# Tuning a minibinder against the MPN domain of Ping_0056

The target is the MPN domain of the UPF0758 protein Ping_0056 from Psychromonas ingrahamii. The site is an exposed strand edge rich in phenylalanines, flanked by loops and a helix bearing charged side chains. The binder is a 69-residue miniprotein. All structures and binding effects here are computed, and none is measured in a laboratory.

Target sequence: ALTSAAQTKAFLIAKMHNLPYEVFAAILLDTQHRIIRFHEFFFGSIDCATVHPRIIAQKVLSENAAAIILVHNHPSGDPSASEADKMITQKIVSALQLIDVRVLDHLVVGHKKCTSFAENGWI

Starting binder: MSREERLRIARAIAREPFDQRRRHRGLPDAEFDPELEDDPDGVLVRFEFDGQEVEMLISRESLERRAAQ

Modelled complex:
């Protein structure tokens, strides 16, 4: 079980840092921010054509999630967020805001560390 | 592109990372038998890996790109 932001980052780094492909996923959370589940939305290159906010919205509604944490990894090990990452994240935030589901963060996992959108003020 | 062709191509695209993940885990080759669903924006592909649910949308752009090869 995850009980803090640091534990969440450590868990995701351990799970994703060594993958040879990109995975885009989310941690779905209830109203008390307890973990409902970890759900993978796809693997492969992240671009505007492969990440669709509607699919994310459908999943959060079906699971009755109140909040989510977005996460994806870069096989290169570079945890830097691209402009495409920022654009898709804003689309997801906007879509989920309409149904009262809060995106708490988006974590980009590299080797042994990650970048947090929330800590950088991008959310 | 027919529905049948879209589903076939989507399955092929999704199989690549499925096989990669199995090899990364040291698992033997296995049959890839996902659930496939036609979708307005592409094809939904669903399967489980190591107890985790995976749901991918293979976009129309990705389908068309693969079909042109």
């Amino acid at each position: 079980a995850l009980t803090s932001a640091a534990q969440t980052k450590a868990f995701l780094i351990a799970k994703m840092h060594n993958l040879p492909y990109e995975v885009f996923a989310a941690i779905l959370l209830d109203t008390q921010h307890r973990i409902i589940r970890f759900h993978e939305f796809f693997f492969g290159s992240i671009d505007c054509a492969t990440v669709h906010p509607r699919i994310i919205a459908q999943k959060v509604l079906s699971e009755n999630a109140a909040a989510i944490i977005l996460v994806h990894n870069h096989p290169s090990g570079d945890p830097s967020a691209s402009e495409a990452d920022k654009m898709i994240t804003q689309k997801i935030v906007s879509a989920l805001q309409l149904i009262d589901v809060r995106v708490l963060d988006h974590l980009v996992v590299g080797h042994k560390k990650c970048t947090s959108f929330a800590e950088n003020g991008w959310i | 592109m027919s529905r049948e062709e879209r589903l076939r191509i989507a399955r092929a695209i999704a199989r690549e990372p499925f096989d990669q993940r199995r090899r990364h885990r040291g698992l033997p080759d296995a049959e890839f038998d996902p659930e496939l669903e036609d979708d307005p924006d592409g094809v939904l592909v669903r399967f489980e890996f190591d107890g985790q649910e995976v749901e991918m949308l293979i976009s129309r752009e990705s389908l068309e790109r693969r079909a042109a090869q």

At the outset, binder strand 3 pairs with the target backbone at E40, helix 1 lies over target P20, Y21 and F43, and an acidic binder loop meets target R54. Each mutant is built on the current lead, the best design so far.

## Strand 3 and its surroundings

Against the current lead, still the starting design, the M56S mutant is predicted to tie on affinity. The methionine in strand 3 rests on target F42 and F43, whereas serine only grazes target F42, A49 and T50. Meanwhile binder I13 and I58 pick up target C48 and A49, respectively. Either those gains compensate or methionine contributes little. The mutation is not kept.

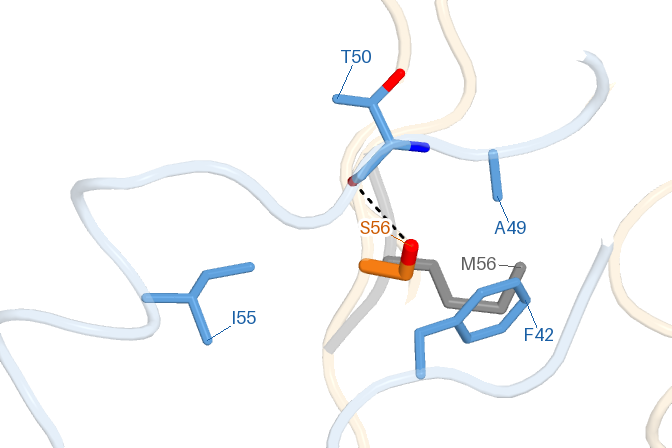
M56S near target F42, A49, T50 and I55, with the old binder laid onto the new pose, the old side chain gray, the new one orange and target residues blue. Throughout, dashed lines are the polar contacts of just the one model drawn; a bond that most other predictions lack is treated as absent in the text.

With M56W, interaction with the target is predicted to be favoured. Tryptophan keeps the packing against target F42 and F43 and adds a hydrogen bond to the backbone of target F41. A broad ring with an NH donor plausibly suits this aromatic strand edge. Binder I13 again reaches target C48, though that also happens in the serine tie. M56W becomes the current lead.

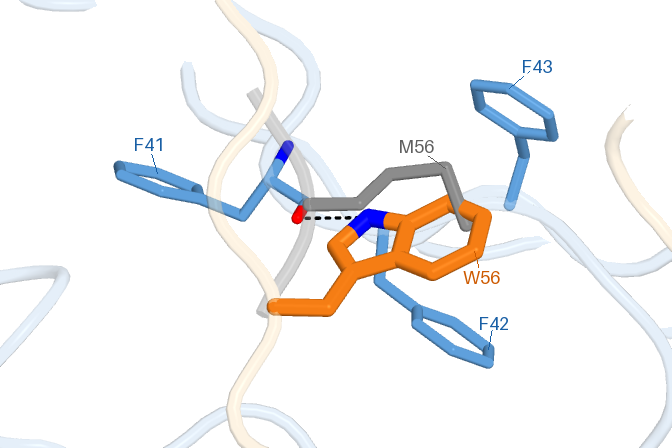
M56W beside target F41, F42 and F43.

P17M plus E55S, compared with the current lead, computes as worse. In the lead, P17 of helix 1 sits against target F43, G44 and C48, while E55 of strand 3 only brushes target F41, I55 and Q58. The mutant cannot be placed reliably on the target, so contacts cannot explain the loss or assign it to either mutation.

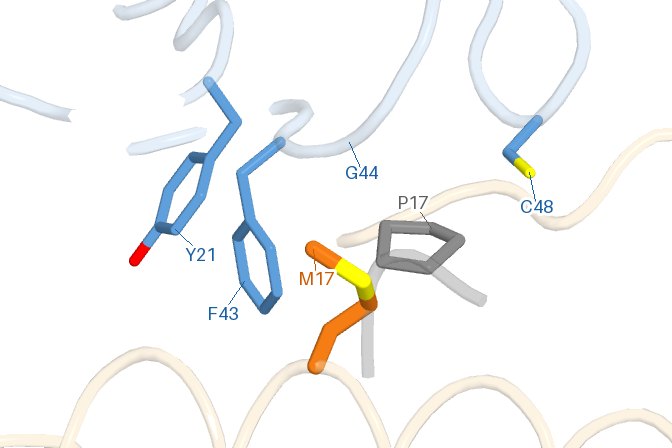
P17M with target Y21, F43, G44 and C48.

Against the current lead, E55P with S59N is expected to lose on affinity. Proline, like the glutamate, hardly engages target F41 and I55. Further along strand 3, N59 packs against target A49 and hydrogen-bonds to its backbone, where serine had no lasting partner, but binder I13 loses target C48. Proline lacks a backbone NH and fits strands poorly, which may outweigh the new bond, although the mutations are not tested separately.

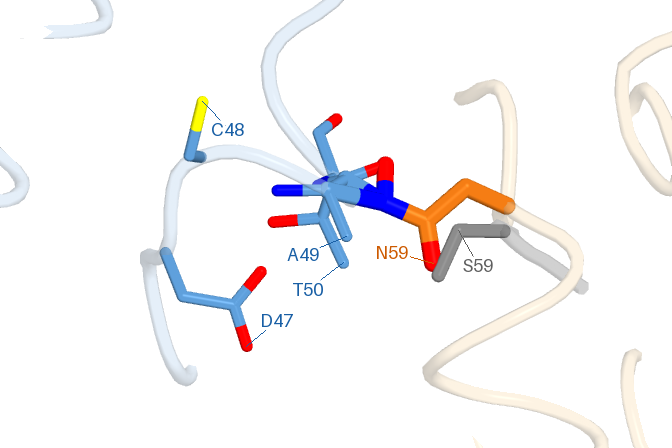
S59N near target D47, C48, A49 and T50.

## The acidic loop

With D39N, binding is predicted to be disfavoured. The aspartate in the binder loop forms a salt bridge with target R54, and asparagine has nearly the same shape without the charge. That suggests the charge matters, but the mutant yields no trustworthy pose to confirm it. D39 stays.

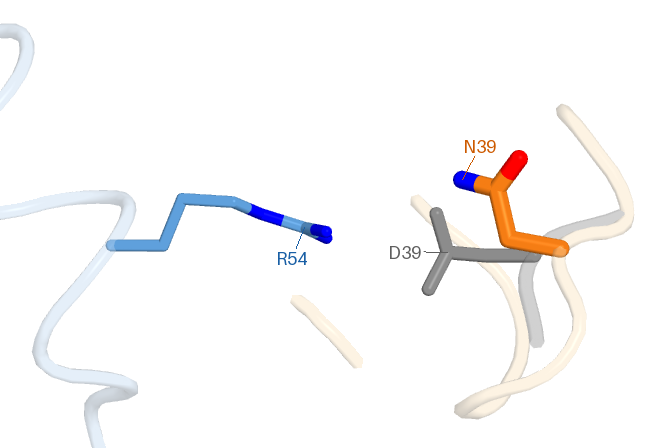
D39N and target R54, with the mutant laid onto the earlier design's pose.

## The strand pairing and its flanks

Q52N plus E55S, compared with the current lead, computes as better. N52 in strand 3 settles against target F38, where glutamine had no stable contact. S55 replaces a loosely engaged glutamate, packing against and hydrogen-bonding to target H39 while pairing backbone to backbone with target E40.

The binder shifts: L44 meets target I55, E53 bridges to target R37, and R21 moves its hydrogen bond from target Y21 to the target F43 backbone. Binder W56 loses its bond to target F41, and binder I13 leaves target C48. Closer strand pairing may explain the gain, but neither mutation can take sole credit. Both enter the current lead.

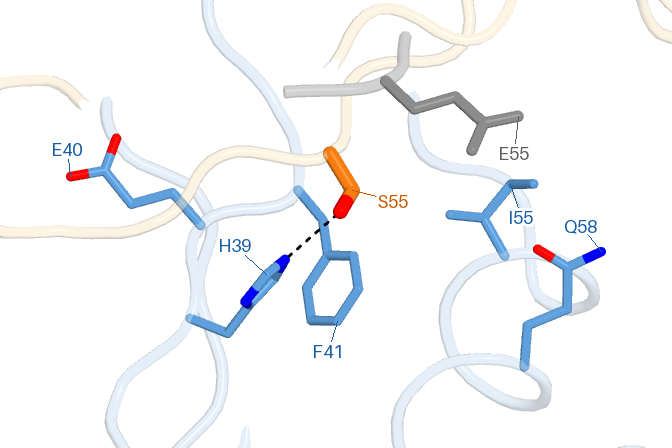
E55S among target H39, E40, F41, I55 and Q58.

Against the current lead, R21K with S55V is predicted to lose on affinity. Lysine in helix 1 still lies on target Y21 and F43, trading the bond to the F43 backbone for a salt bridge with target E40. Valine touches target I55 but gives up serine's bonds to target H39 and E40. The pose moves, restoring the bond from binder W56 to target F41 while binder L44, F49 and N52 lose packing. Weakened strand pairing is a plausible cause.

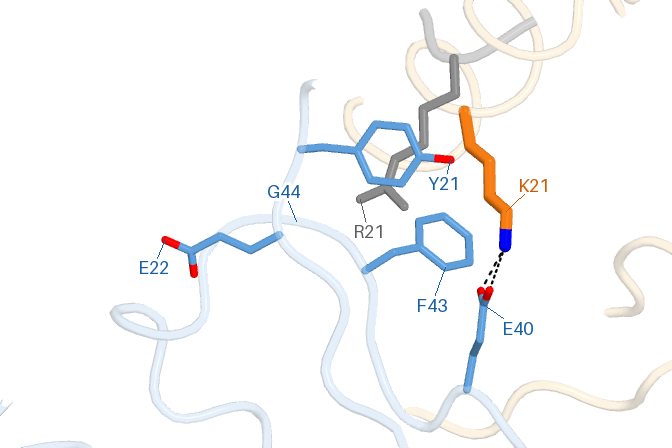
R21K with target Y21, E22, E40, F43 and G44.

With L44Y, the modelled interaction is strongly disfavoured. This strand 2 position keeps its contact with target I55, and tyrosine even adds a hydrogen bond to target Q58. However, binder S55 no longer packs against target H39, nor binder L57 against target I55. The larger ring probably keeps its neighbours from seating properly, so leucine stays.

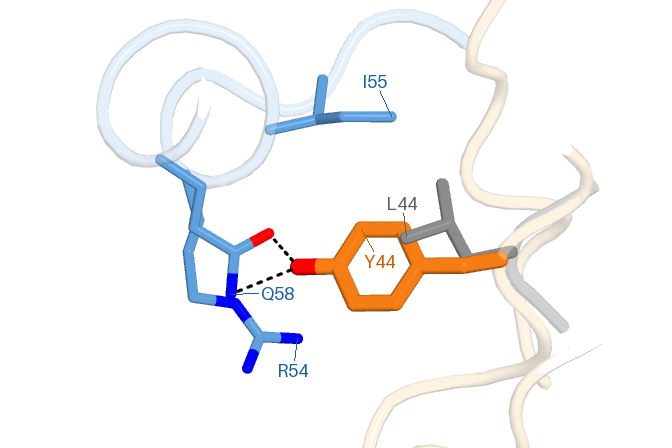
L44Y beside target R54, I55 and Q58.

E53L, compared with the current lead, computes as far worse. The strand 3 glutamate forms salt bridges with target R37 and K59, despite lying near the like-charged target E63. Leucine keeps the backbone pairing with target E40 and bonds through its backbone to target H39, but cannot replace those bridges. Binder R21 also loses its bond to target F43. The negative charge appears to be worth much more than any repulsion it causes.

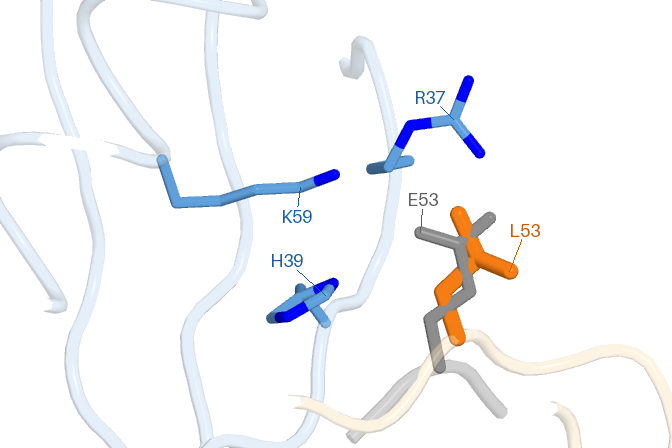
E53L with target R37, H39 and K59.

## Helix 1 and the target loop around Y21

Against the current lead, Q20R with F49I is predicted to win on affinity by a wide margin. Glutamine in helix 1 has no consistent partner, whereas arginine lies along target P20 and Y21 and hydrogen-bonds to the P20 backbone. In strand 2, isoleucine gives up phenylalanine's packing against target F43 and only skims the surface.

Binder R21 leaves target F43 to pack against target L19 and bond to target Y21, which also gains a bond from the binder P17 backbone. Arginine's reach, perhaps helped by less bulk at position 49, seems to seat the helix on this loop. Both mutations are carried forward.

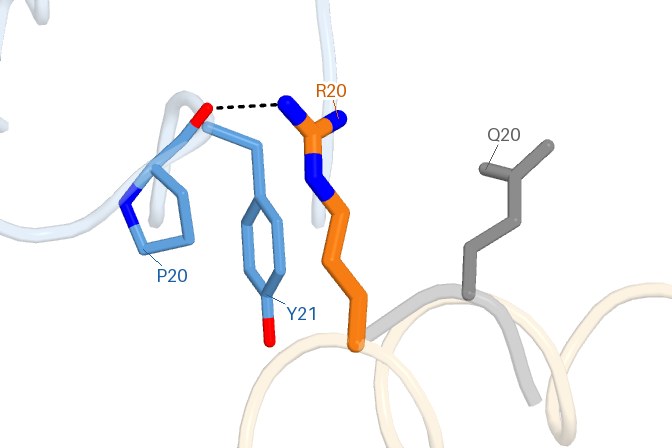
Q20R beside target P20 and Y21.

With R20L and W56L together, binding is expected to be strongly disfavoured. L20 still touches target Y21, but loses target P20 and has no side-chain donor for its backbone. L56 holds target F42 but not F43. Binder P17 also lets go of target Y21, and binder R21 of target L19. Both helix and strand lose contact, so the cost cannot be divided between them.

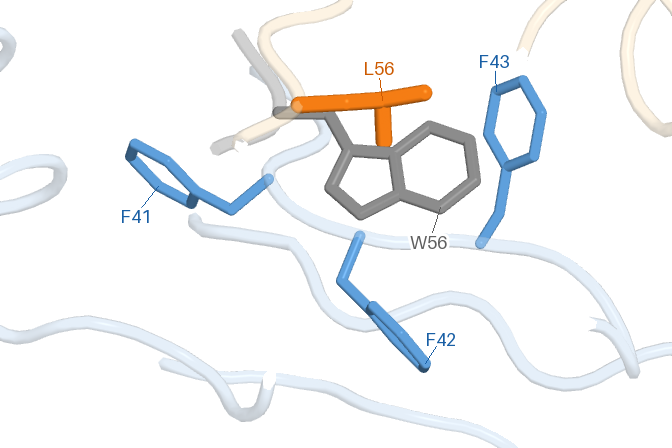
W56L with target F41, F42 and F43.

R21V, compared with the current lead, computes as far worse. Arginine packs against target L19 and Y21, hydrogen-bonds to that tyrosine and bridges to target E40. Valine offers only nonpolar contact with target Y21 and F43. Binder R25 takes over the polar partners, yet binder P17 and R20 lose their bonds to the loop. R21 therefore seems to help position the whole helix.

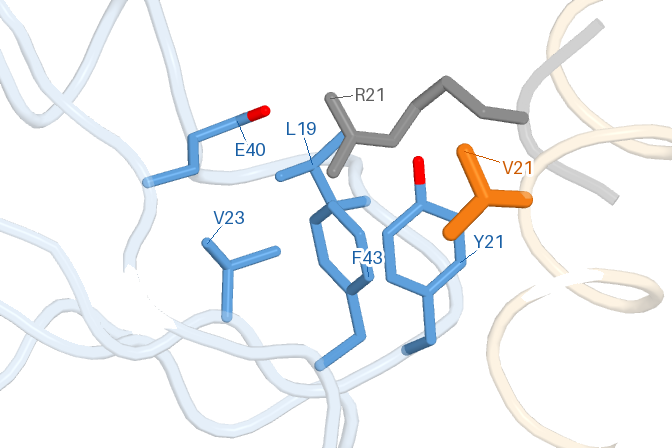
R21V among target L19, Y21, V23, E40 and F43.

## Across the sheet and helix 1

Against the current lead, E53Q with V54Y is predicted to lose heavily on affinity. Neutral glutamine forfeits the bridges to target R37 and K59 along with the backbone pairing, and scarcely reaches target H39. Next door in strand 3, tyrosine retains valine's packing against target E40 and F43 and adds a bond to E40. The binder shifts, and its P17 and R20 lose their loop bonds. Lost charge, added bulk or both could be responsible.

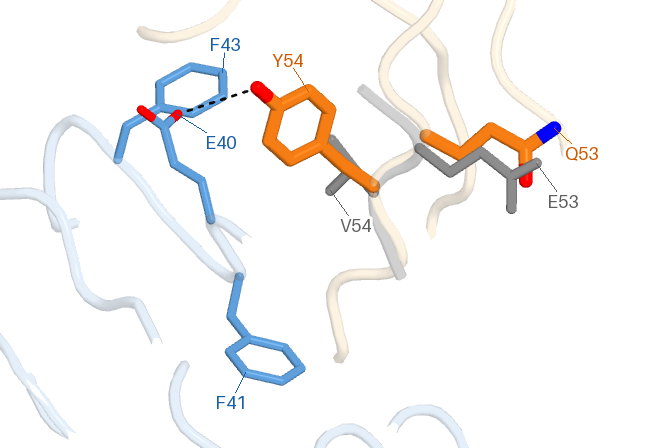
E53Q and V54Y with target E40, F41 and F43, the old binder laid onto the new pose.

With L44S, interaction is predicted to be disfavoured. Serine is only just in reach of target I55, which leucine covers. Binder S55 picks up that isoleucine and binder D41 meets target H52, but binder F47 comes off target F43. Taken with L44Y, this suggests that position 44 needs a medium-sized hydrophobic side chain.

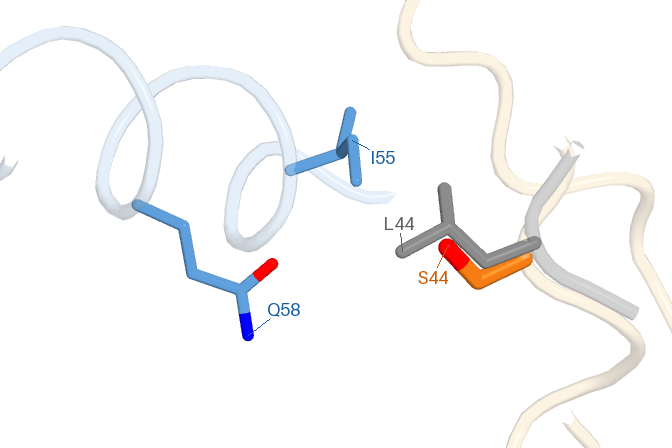
L44S near target I55 and Q58.

R21P plus E53D, compared with the current lead, computes as far worse. Proline touches target Y21 and F43 without arginine's polar bonds, and may distort helix 1. Aspartate keeps the charge but makes neither the salt bridges nor the backbone bonds of glutamate, possibly because it is shorter. The pose changes and binder P17 loses its hold, so this pair is not a clean test of length.

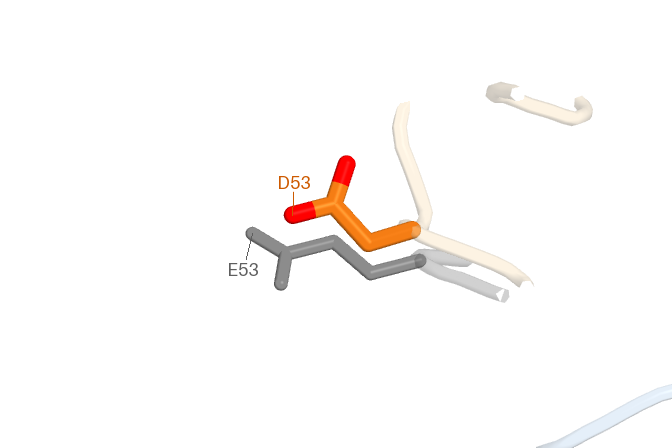
E53D, with the old binder laid onto the new pose and no target residue near enough to draw.

Against the current lead, I49G with E53V is expected to lose badly on affinity. Glycine removes an already faint contact and could loosen strand 2. Valine keeps a backbone bond to target H39, but loses the pairing with target E40 and the bridges to target R37 and K59. As the binder moves, its P17 slips off target Y21. The result fits a need for glutamate, though glycine may contribute.

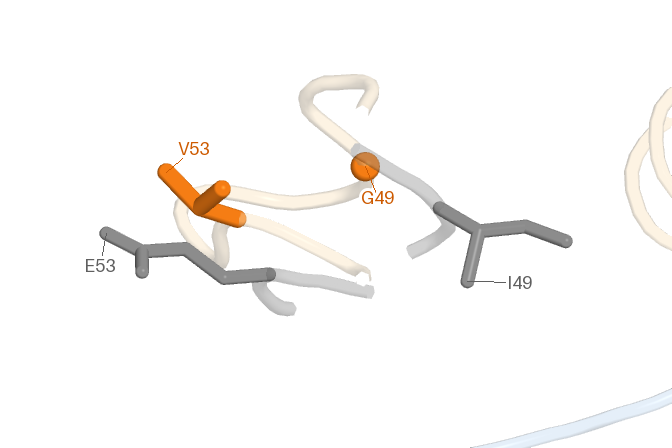
E53V and I49G, with the old binder laid onto the new pose and no target residue near enough to draw.

With R21M and V54M, the predicted interaction is strongly disfavoured. Methionine cannot reproduce arginine's polar bonds to target Y21 and E40, and at position 54 it replaces a strand-friendly valine resting on target E40 and F43. No dependable bound arrangement emerges, so these remain chemical guesses.

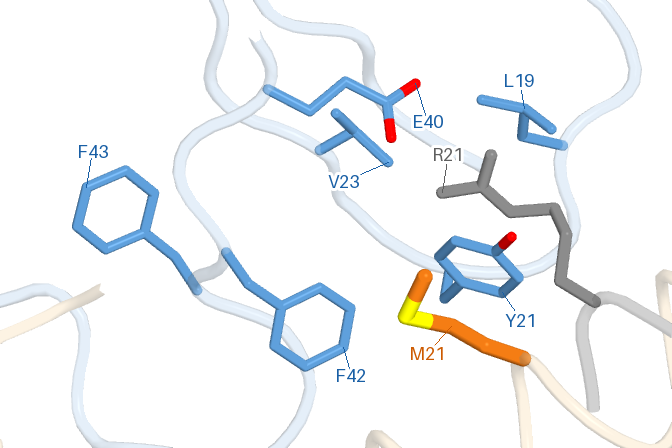
R21M with target L19, Y21, V23, E40, F42 and F43.

R25I plus E53L, compared with the current lead, computes as far worse. R25 in helix 1 only brushes target K15, N18 and L19, and isoleucine finds no regular partner. L53 keeps the backbone bonds and packs against target R37 and H39, but the salt bridges vanish and binder R20 releases target P20. Since E53L alone is very costly in an earlier lead, it is the likelier cause.

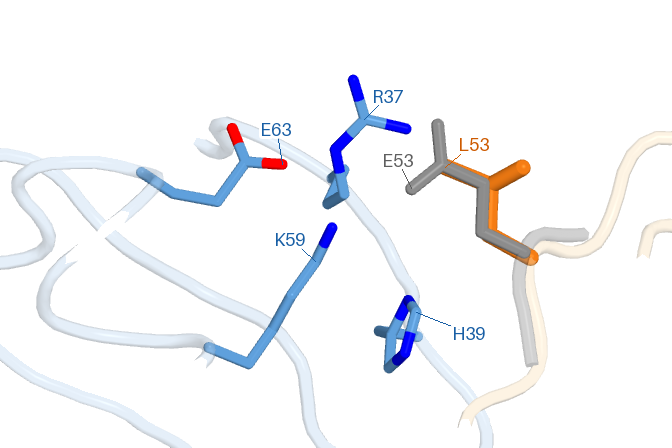
E53L beside target R37, H39, K59 and E63.

## The whole interface

The best design overall carries Q20R, F49I, Q52N, E55S and M56W. It is predicted to bind far better than the start, and its interface is modelled with confidence.

Final binder: MSREERLRIARAIAREPFDRRRRHRGLPDAEFDPELEDDPDGVLVRFEIDGNEVSWLISRESLERRAAQ

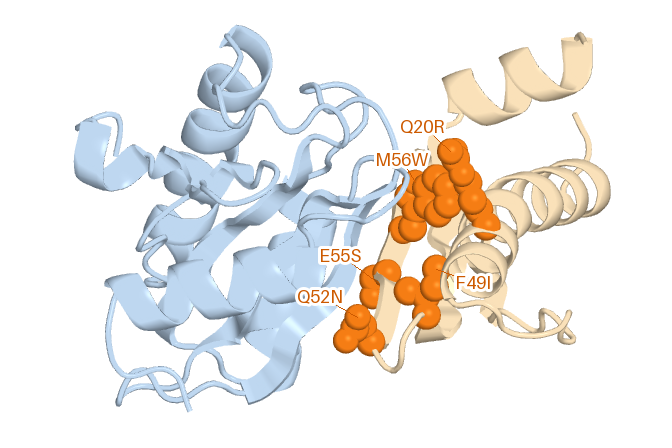
The final complex, with the target pale blue, the binder pale orange and side chains that differ from the start as orange spheres.

The predictions favour a binder strand paired with target E40 and supported on both sides. Along that strand, they prefer glutamate at 53 for target R37 and K59, and tryptophan at 56 for target F42 and F43. The small polar N52 and S55, supported as a pair, cover target F38 to E40. In helix 1, they favour arginine at 21 for target L19, Y21 and E40, and arginine at 20 for target P20, the latter together with isoleucine at 49 in strand 2. On the other flank, binder L44 suits target I55 and binder D39 suits target R54.

The models argue against removing the charge at binder positions 21, 39 or 53, and against a bulky ring or a small polar residue at 44. More tentatively, they disfavour proline at 21 or 55. They also count against a new hydrogen bond that comes at the expense of neighbouring packing.